Designing an antibody Fv against a bS18 acetyltransferase

The target is [ribosomal protein bS18]-alanine N-acetyltransferase from Betaproteobacteria.

Target sequence: MQFSNFKEHDLSAIELIENEVHAYPWTRGNFLDSIKSSHTCLMMKLNEEIIGFSVMMFVLDECHLLNMSIKKSMQKKGHGSHFLKEMIQRARLAHSKTIYLEVRISNHAAIHLYDKYGFNEMSIRKDYYRAKEGREDAVLMGLVI

Starting Fv, numbered sequentially along each of VH and VL: VH: QVQLQESGPGLVKPSETLSLTCTVSGFIISDYDLHWVRQAPGKGLEWLGVIFHDGSTKYNTPFTSRLTISVDTSKNQFSLKLSSVTAADTAVYYCAREDQRFLLHWGQGTLVTVSS VL: EIVLTQSPDFQSVTPKEKVTITCRASQSVFPYLHWYQQKPDQSPKLLIKHVAILHSGIPSRFSGSGSGTDFTLTINSLEAEDAATYYCQQSFSYPETFGQGTKLEIK

This is the structural model for those sequences.
């Protein structure tokens, strides 16, 4: 399992994963903005194949996990947990004291995974996410590390 | 090079509809969330609303009944319509493109005066 | 709605001095707090994004800090060209809001 930064030339593969796993995916413009910013844009490879990616933003002593996605054919094999552990370790190496993320309030599987790794619910961001009928609330979760 | 430019009438009569167009270049308009912000003479910045890249909108509370933001991707334009204007709507109007939750690229602004 | 209150409203400053502008939010907005500079007859210009990240091309004399509800913009050694109005802005929740502005003038 290898981790490396993704760049603009990787975006065709990154977008395939993003469009496959999210009903409301990030646009190419969103990814380009992260690459041009000081965000950490990370991809996970298995046997030279990109199987997942994440985007993290570091602000002062906080890490903000902005996106994490695992290729659909590689889900439910422990890769999400492996990737989350790597991101936590990178946040520690960057001297972060906390990790924050937002997740759809209806995404019970993701909330359960984050809770398993010690994330706690902190607040609700009303109408943050697009949904089929209007918009959906986001749950802000945090982990002290 | 990312550019945004507001255009429209500089004078609007009370009770009529203020209509502005922002013409964009240097990016794919459907990849980004696009905002309108205004500034009354001598006053601060006031956020009006956003049109998301998927076409949905959010408006500032005082404007929910009067404001419409729309996009025409074929013309690389998005627009603002504000109905039933009064002198309180006299302002410089800015269009802006959002970059990861901050407003990086702004138009030059256009003054709209509401006067009989 | 989240109210942002800036302090001071106005300050007359001498070049080379350190200037501190505060922005207090009515609830937590971290890290979705940004700072803009606006000179007369110009569009706002992004200085600092996400509390503390200096935008590319902005002089290093500008810095940002804060957490939760309390945020600060610092100009470490004021230059004459920094005479402008400064705004904080939150993008944590809709509606997005701006502070009322802080006008800096040169003595």
């Amino acid at each position: 399992m290898q981790f490396s930064n993704f760049k603009e030339h990787d975006l065709s593969a990154i977008e395939l994963i993003e469009n496959e796993v999210h009903a409301y995916p990030w646009t190419r413009g969103n990814f380009l903005d992260s690459i041009k910013s000081s965000h950490t844009c990370l991809m996970m490879k298995l046997n030279e194949e990109i199987i997942g990616f994440s985007v993290m933003m570091f602000v002062l002593d906080e890490c903000h996990l902005l996106n994490m996605s695992i290729k659909k054919s590689m889900q439910k094999k422990g890769h999400g947990s492996h990737f989350l552990k790597e991101m936590i370790q990178r946040a520690r190496l960057a001297h972060s004291k906390t990790i924050y993320l937002e997740v759809r309030i209806s995404n019970h599987a993701a909330i359960h995974l984050y809770d398993k790794y010690g994330f706690n619910e902190m607040s609700i961001r009303k109408d943050y996410y697009r949904a089929k009928e209007g918009r959906e609330d986001a749950v802000l979760m945090g982990l002290v590390i | 090079q990312v550019q945004l430019q507001e255009s429209g009438p500089g004078l609007v009569k009370p009770s009529e509809t203020l209509s502005l167009t922002c013409t964009v270049s240097g990016f794919i308009i459907s990849d980004y969330d696009l905002h309108w912000v205004r500034q009354a003479p001598g006053k601060g910045l006031e956020w009006l609303g956003v049109i998301f890249h998927d076409g949905s909108t959010k408006y500032n509370t005082p404007f929910t009944s009067r404001l419409t933001i729309s996009v025409d991707t074929s013309k690389n334009q998005f627009s603002l319509k504000l109905s039933s204007v009064t002198a309180a709507d006299t302002a410089v109007y800015y269009c802006a493109r959002e970059d990861q939750r901050f407003l990086l690229h702004w138009g030059q602004g256009t003054l709209v005066t509401v006067s009989s | 709605e989240i109210v942002l209150t800036q302090s001071p409203d106005f300050q007359s400053v001498t070049p080379k001095e350190k200037v501190t502008i505060t922005c207090r939010a009515s609830q937590s907005v971290f890290p979705y707090l940004h700072w803009y500079q606006q000179k007369p007859d110009q569009s706002p210009k992004l200085l600092i994004k996400h509390v503390a990240i200096l935008h590319s091309g902005i002089p290093s004399r500008f810095s940002g800090s804060g957490s939760g509800t309390d945020f600060t913009l610092t100009i470490n050694s004021l230059e004459a060209e920094d005479a402008a109005t400064y705004y904080c802005q939150q993008s944590f929740s809709y509606p997005e809001t701006f502070g009322q502005g802080t006008k800096l003038e040169i003595k």

Every structure here is predicted and every change in binding is computed from those structures, so nothing has been measured.

Design 1. What happens when VL Ser91Val puts a branched, nonpolar side chain in CDR-L3? Result: predicted binding is about the same, and the starting design remains the baseline. Either residue hydrogen-bonds to target Arg125 through its backbone, which may explain why the side chain matters little.

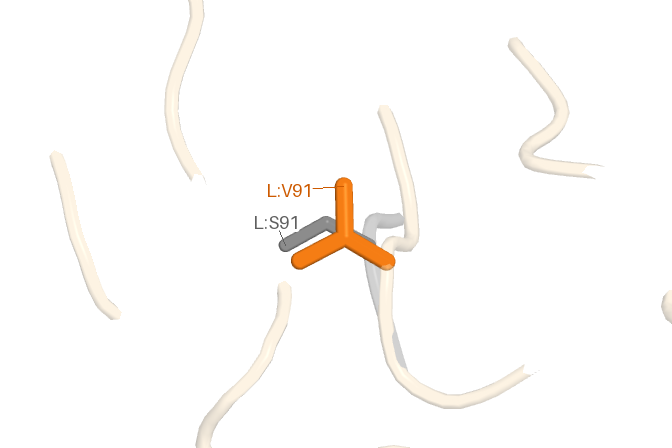
The site of VL Ser91Val, with the old side chain gray and the new one orange; target residues, blue in other close-ups, are too distant to appear. Only one of the repeated predictions is pictured each time, with dashes for its possible hydrogen bonds; the discussion ignores those that don't recur across predictions.

Design 2. How does VH Phe52Asp, an acid in place of a ring in CDR-H2, fare? Result: it is predicted to be harmless, with no gain, and Phe stays. The ring rests against target Arg135, whereas Asp forms a salt bridge with target Arg130. The two interactions appear to be worth about the same.

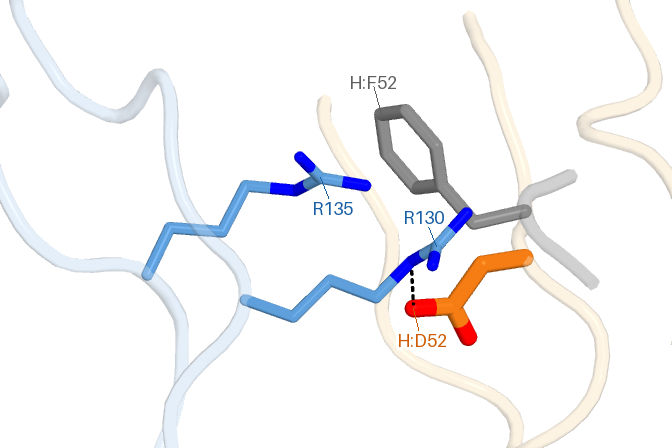
VH Phe52Asp beside target Arg130 and Arg135.

Design 3. What does reversing a charge in CDR-H3 with VH Arg101Glu do? Result: it is predicted to improve binding, and this design becomes the baseline. The binder's Arg lies against target Tyr128 but also close to the positive charge of target Arg125. Glu makes a salt bridge with Arg125 and a hydrogen bond with Tyr128. Relief of repulsion is a plausible cause, though this comparison cannot separate it from the new bonds.

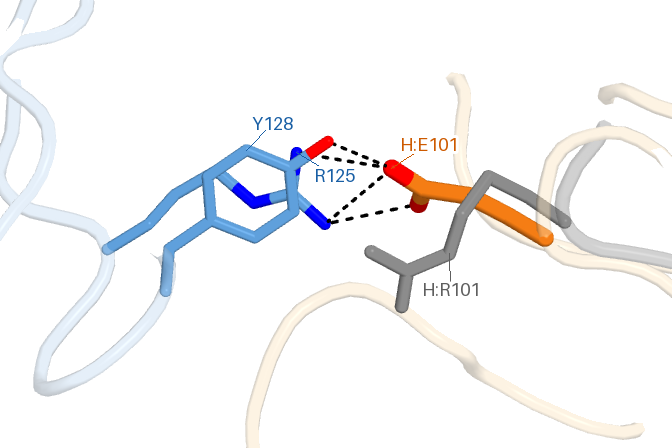
VH Arg101Glu with target Arg125 and Tyr128.

Design 4. Does adding a hydroxyl through VH Phe52Tyr matter? Result: predicted binding is essentially unchanged, so the baseline stands. Both rings lean on target Arg135, and the hydroxyl finds no hydrogen-bonding partner on the target.

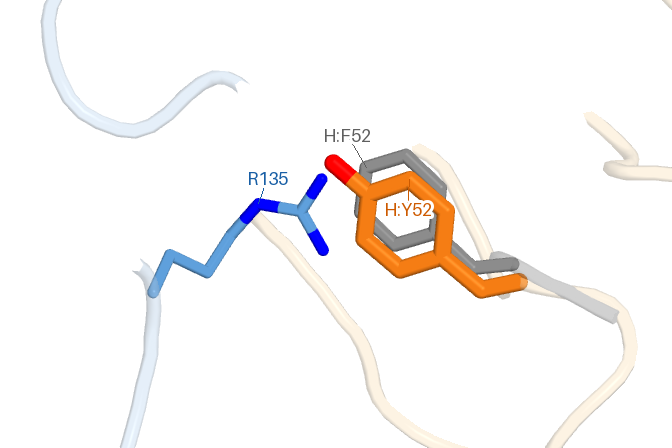
VH Phe52Tyr next to target Arg135.

Design 5. What follows from VL Pro31Val in CDR-L1? Result: this is a far better predicted binder, and it takes over as the baseline. Pro contacts only target His64, while Val also reaches Met57 and Val59 on the target's strands. Neighbouring VL Phe30 leaves target Glu62 and picks up Tyr100 and Met122. Val probably suits this largely nonpolar patch, and lifting proline's backbone constraint may help the loop settle.

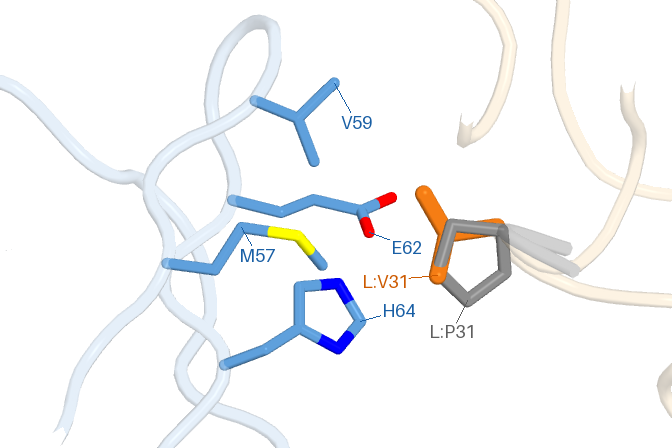
VL Pro31Val among target Met57, Val59, Glu62 and His64.

Design 6. What if VH His53Asn in CDR-H2 comes together with VH Leu104Gly in CDR-H3? Result: the pair is predicted to stabilize the complex, and both join the baseline. His sits against target Thr27, whereas Asn hydrogen-bonds to target Arg130. Neither Leu nor Gly at VH 104 keeps a lasting contact with the target, so any effect there is presumably indirect. VH Tyr32 also gains a hydrogen bond to the backbone of target Gly29. Neither substitution can be credited alone.

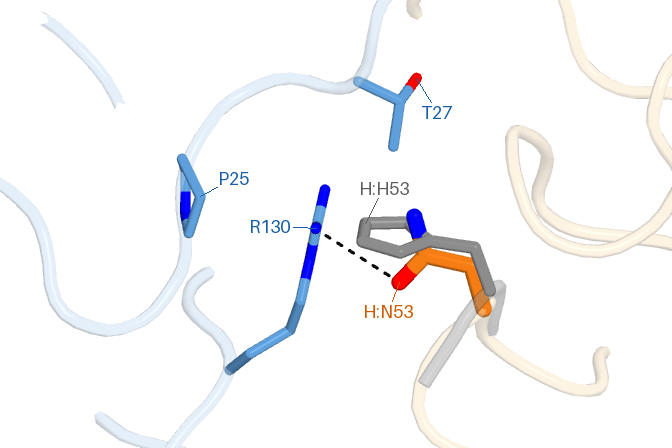
VH His53Asn with target Pro25, Thr27 and Arg130.

Design 7. Does VH Phe52Asp behave differently on this baseline? Result: it is again predicted to be neutral and is not kept. Asp now forms a salt bridge with target Arg135, where the ring otherwise rests, and contacts target Arg130. The cost of stripping water from the charges may offset their attraction.

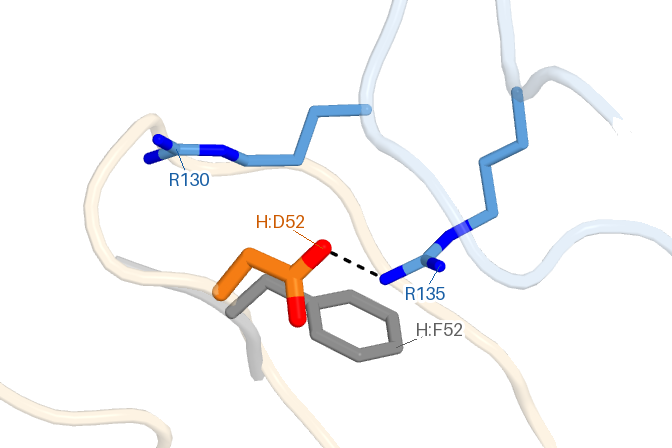
VH Phe52Asp near target Arg130 and Arg135.

Design 8. What comes of shortening a CDR-L1 side chain with VL Tyr32Asn? Result: predicted binding holds about level, and Tyr is retained. Tyr hydrogen-bonds to target Glu102 and Arg125 and lies against the latter, while Asn only grazes Arg125. VL Phe92 gains a contact with target Leu140, but the contacts do not fully explain why the losses are tolerated.

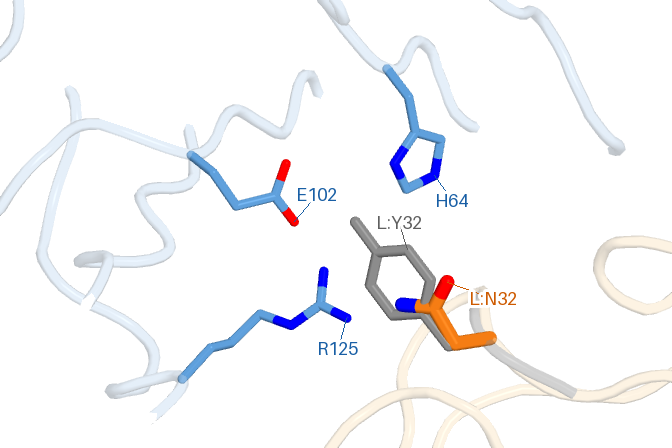
VL Tyr32Asn with target His64, Glu102 and Arg125.

Design 9. How does the same loop respond to VL Phe30Pro? Result: predicted binding is weaker, so the baseline keeps Phe. Its ring spans target Tyr100, Met122, Ser123 and Leu140, whereas Pro scarcely reaches Leu140. VL Val31 also loses target Met57. Lost packing is the likely cause, perhaps compounded by a more constrained backbone.

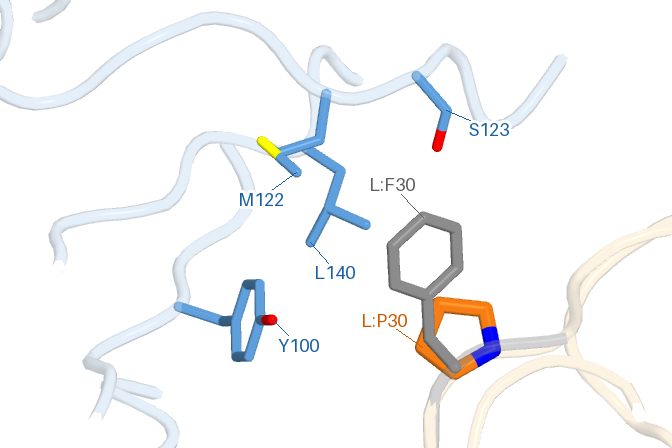
VL Phe30Pro with target Tyr100, Met122, Ser123 and Leu140.

Design 10. What do VH Glu101Lys and VL Tyr32Leu do together? Result: they are predicted to impair binding, and neither is carried forward. Lys touches target Tyr128 but lacks Glu's hydrogen bond to it and salt bridge to target Arg125. Leu gives up Tyr's hydrogen bonds to target Glu102 and Arg125. Since design 8 tolerates that second loss, the returning positive charge is the likelier cause, although it is not isolated here.

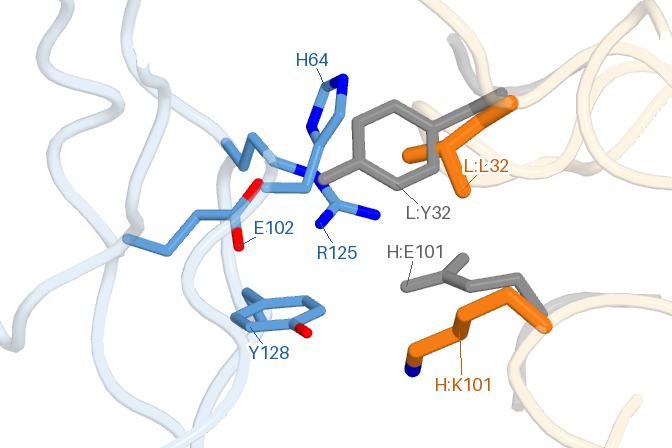
VH Glu101Lys and VL Tyr32Leu with target His64, Glu102, Arg125 and Tyr128.

Design 11. What is the effect of VL Phe92Arg in CDR-L3? Result: it is predicted to destabilize the complex greatly and is dropped. Arg preserves Phe's backbone hydrogen bond and packing with target Arg125, and adds a hydrogen bond to target Ser123. However, it brings a positive charge beside Arg125. Meanwhile VL Phe30 loses target Met122 and Ser123, and VL Val31 loses target Met57. Repulsion and disturbed packing probably outweigh the added bond.

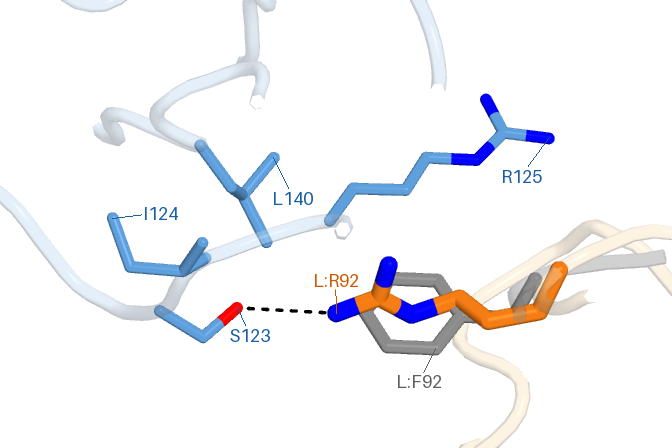
VL Phe92Arg alongside target Ser123, Ile124, Arg125 and Leu140.

Design 12. Where does pairing VH Asp31Trp in CDR-H1 with VL Tyr32Ser lead? Result: the design is a comparable predicted binder, and the baseline stays. Trp keeps Asp's backbone hydrogen bond to target Thr27 and extends its packing to Arg28, but loses the bond to the Gly29 backbone. Adjacent VH Tyr32 loses its bonds to target Gly29 and Asp33, while VL Ser32 merely brushes target Arg125. Gains and losses may cancel, or each may be small.

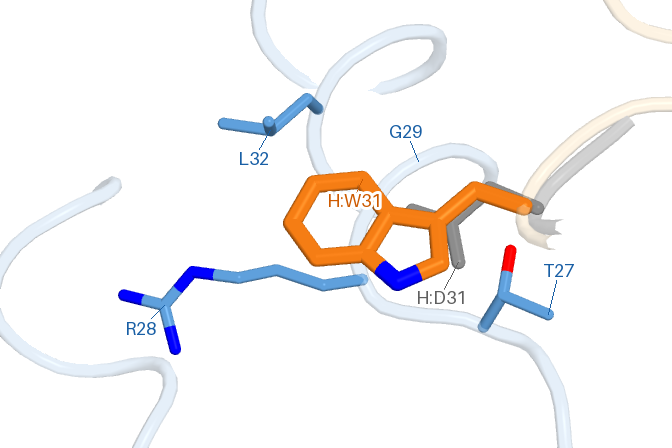
VH Asp31Trp with target Thr27, Arg28, Gly29 and Leu32.

Design 13. And VH Phe52Tyr on the present baseline? Result: once more it is predicted to be harmless without helping, and Phe remains. Either ring meets target Arg135, and the surrounding contacts are unaltered.

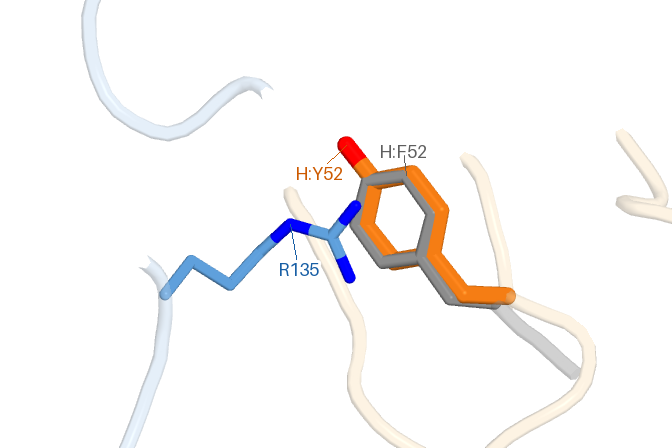
VH Phe52Tyr beside target Arg135.

Design 14. How do VH Asp99His in CDR-H3 and VL Val51Trp in CDR-L2 fare together? Result: they make a poorer predicted binder and are set aside. His replaces a like-charge encounter with target Asp33 by a hydrogen bond. Trp covers target Val59, Leu60 and Glu62, where Val only skims Leu60. Yet VH Arg97 loses its salt bridge to Asp33, and VH Gln100 its bond to the backbone of target Asn30. These losses may outweigh the local gains, though which substitution causes them is unclear.

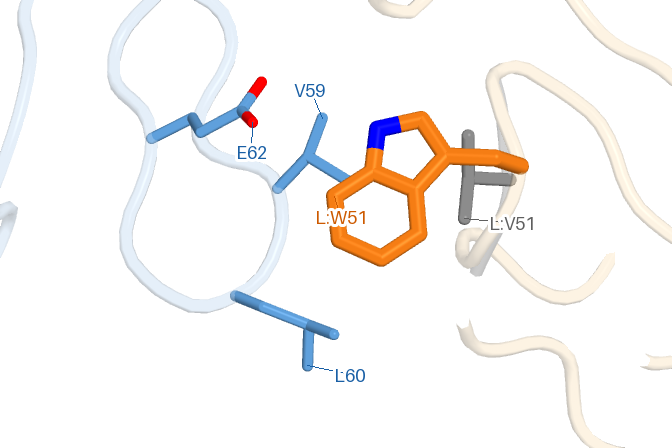
VL Val51Trp with target Val59, Leu60 and Glu62.

Design 15. What happens when VH Glu101Thr makes this CDR-H3 position uncharged? Result: predicted binding is about the same, and Glu stays. Thr makes no persistent target contact, giving up both the salt bridge to target Arg125 and the hydrogen bond to Tyr128. This suggests that design 3 benefits mainly from removing a positive charge.

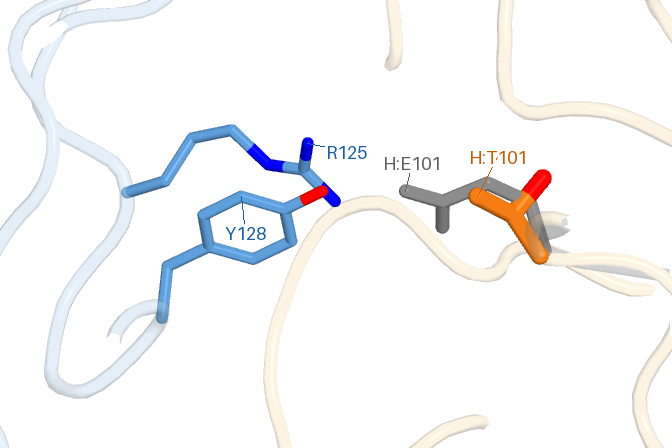
VH Glu101Thr with target Arg125 and Tyr128.

The best overall is design 6, a far better predicted binder than the start, with a confidently modelled interface. It carries VH His53Asn, VH Arg101Glu, VH Leu104Gly and VL Pro31Val.

Final sequence: VH: QVQLQESGPGLVKPSETLSLTCTVSGFIISDYDLHWVRQAPGKGLEWLGVIFNDGSTKYNTPFTSRLTISVDTSKNQFSLKLSSVTAADTAVYYCAREDQEFLGHWGQGTLVTVSS VL: EIVLTQSPDFQSVTPKEKVTITCRASQSVFVYLHWYQQKPDQSPKLLIKHVAILHSGIPSRFSGSGSGTDFTLTINSLEAEDAATYYCQQSFSYPETFGQGTKLEIK

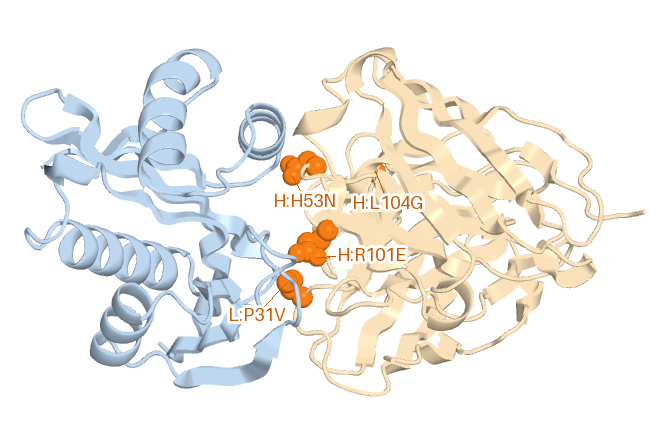
The final complex, with the target pale blue, the binder pale orange and side chains that differ from the start as orange spheres.

What, then, does this target want? The predictions favor nonpolar packing from CDR-L1: Val at VL 31 against target Met57 and His64, and a large ring at VL 30 against target Tyr100, Met122 and Leu140. Around target Arg125 they favor avoiding positive charge, with an acidic or small neutral residue at VH 101 and Phe over Arg at VL 92. Asn at VH 53 and Gly at VH 104 are favored as a pair. Less directly, the predictions support preserving the bonds from VH Arg97 and Gln100 to the target helix bearing Asn30 and Asp33, and they disfavor combining His at VH 99 with Trp at VL 51.

Other positions appear more forgiving: VH 52 accepts Phe, Tyr or Asp, and VL 32 tolerates a small polar residue. Overall, the predictions favor keeping CDR-L1 well packed and positive charge away from Arg125 over simply adding hydrogen bonds or salt bridges.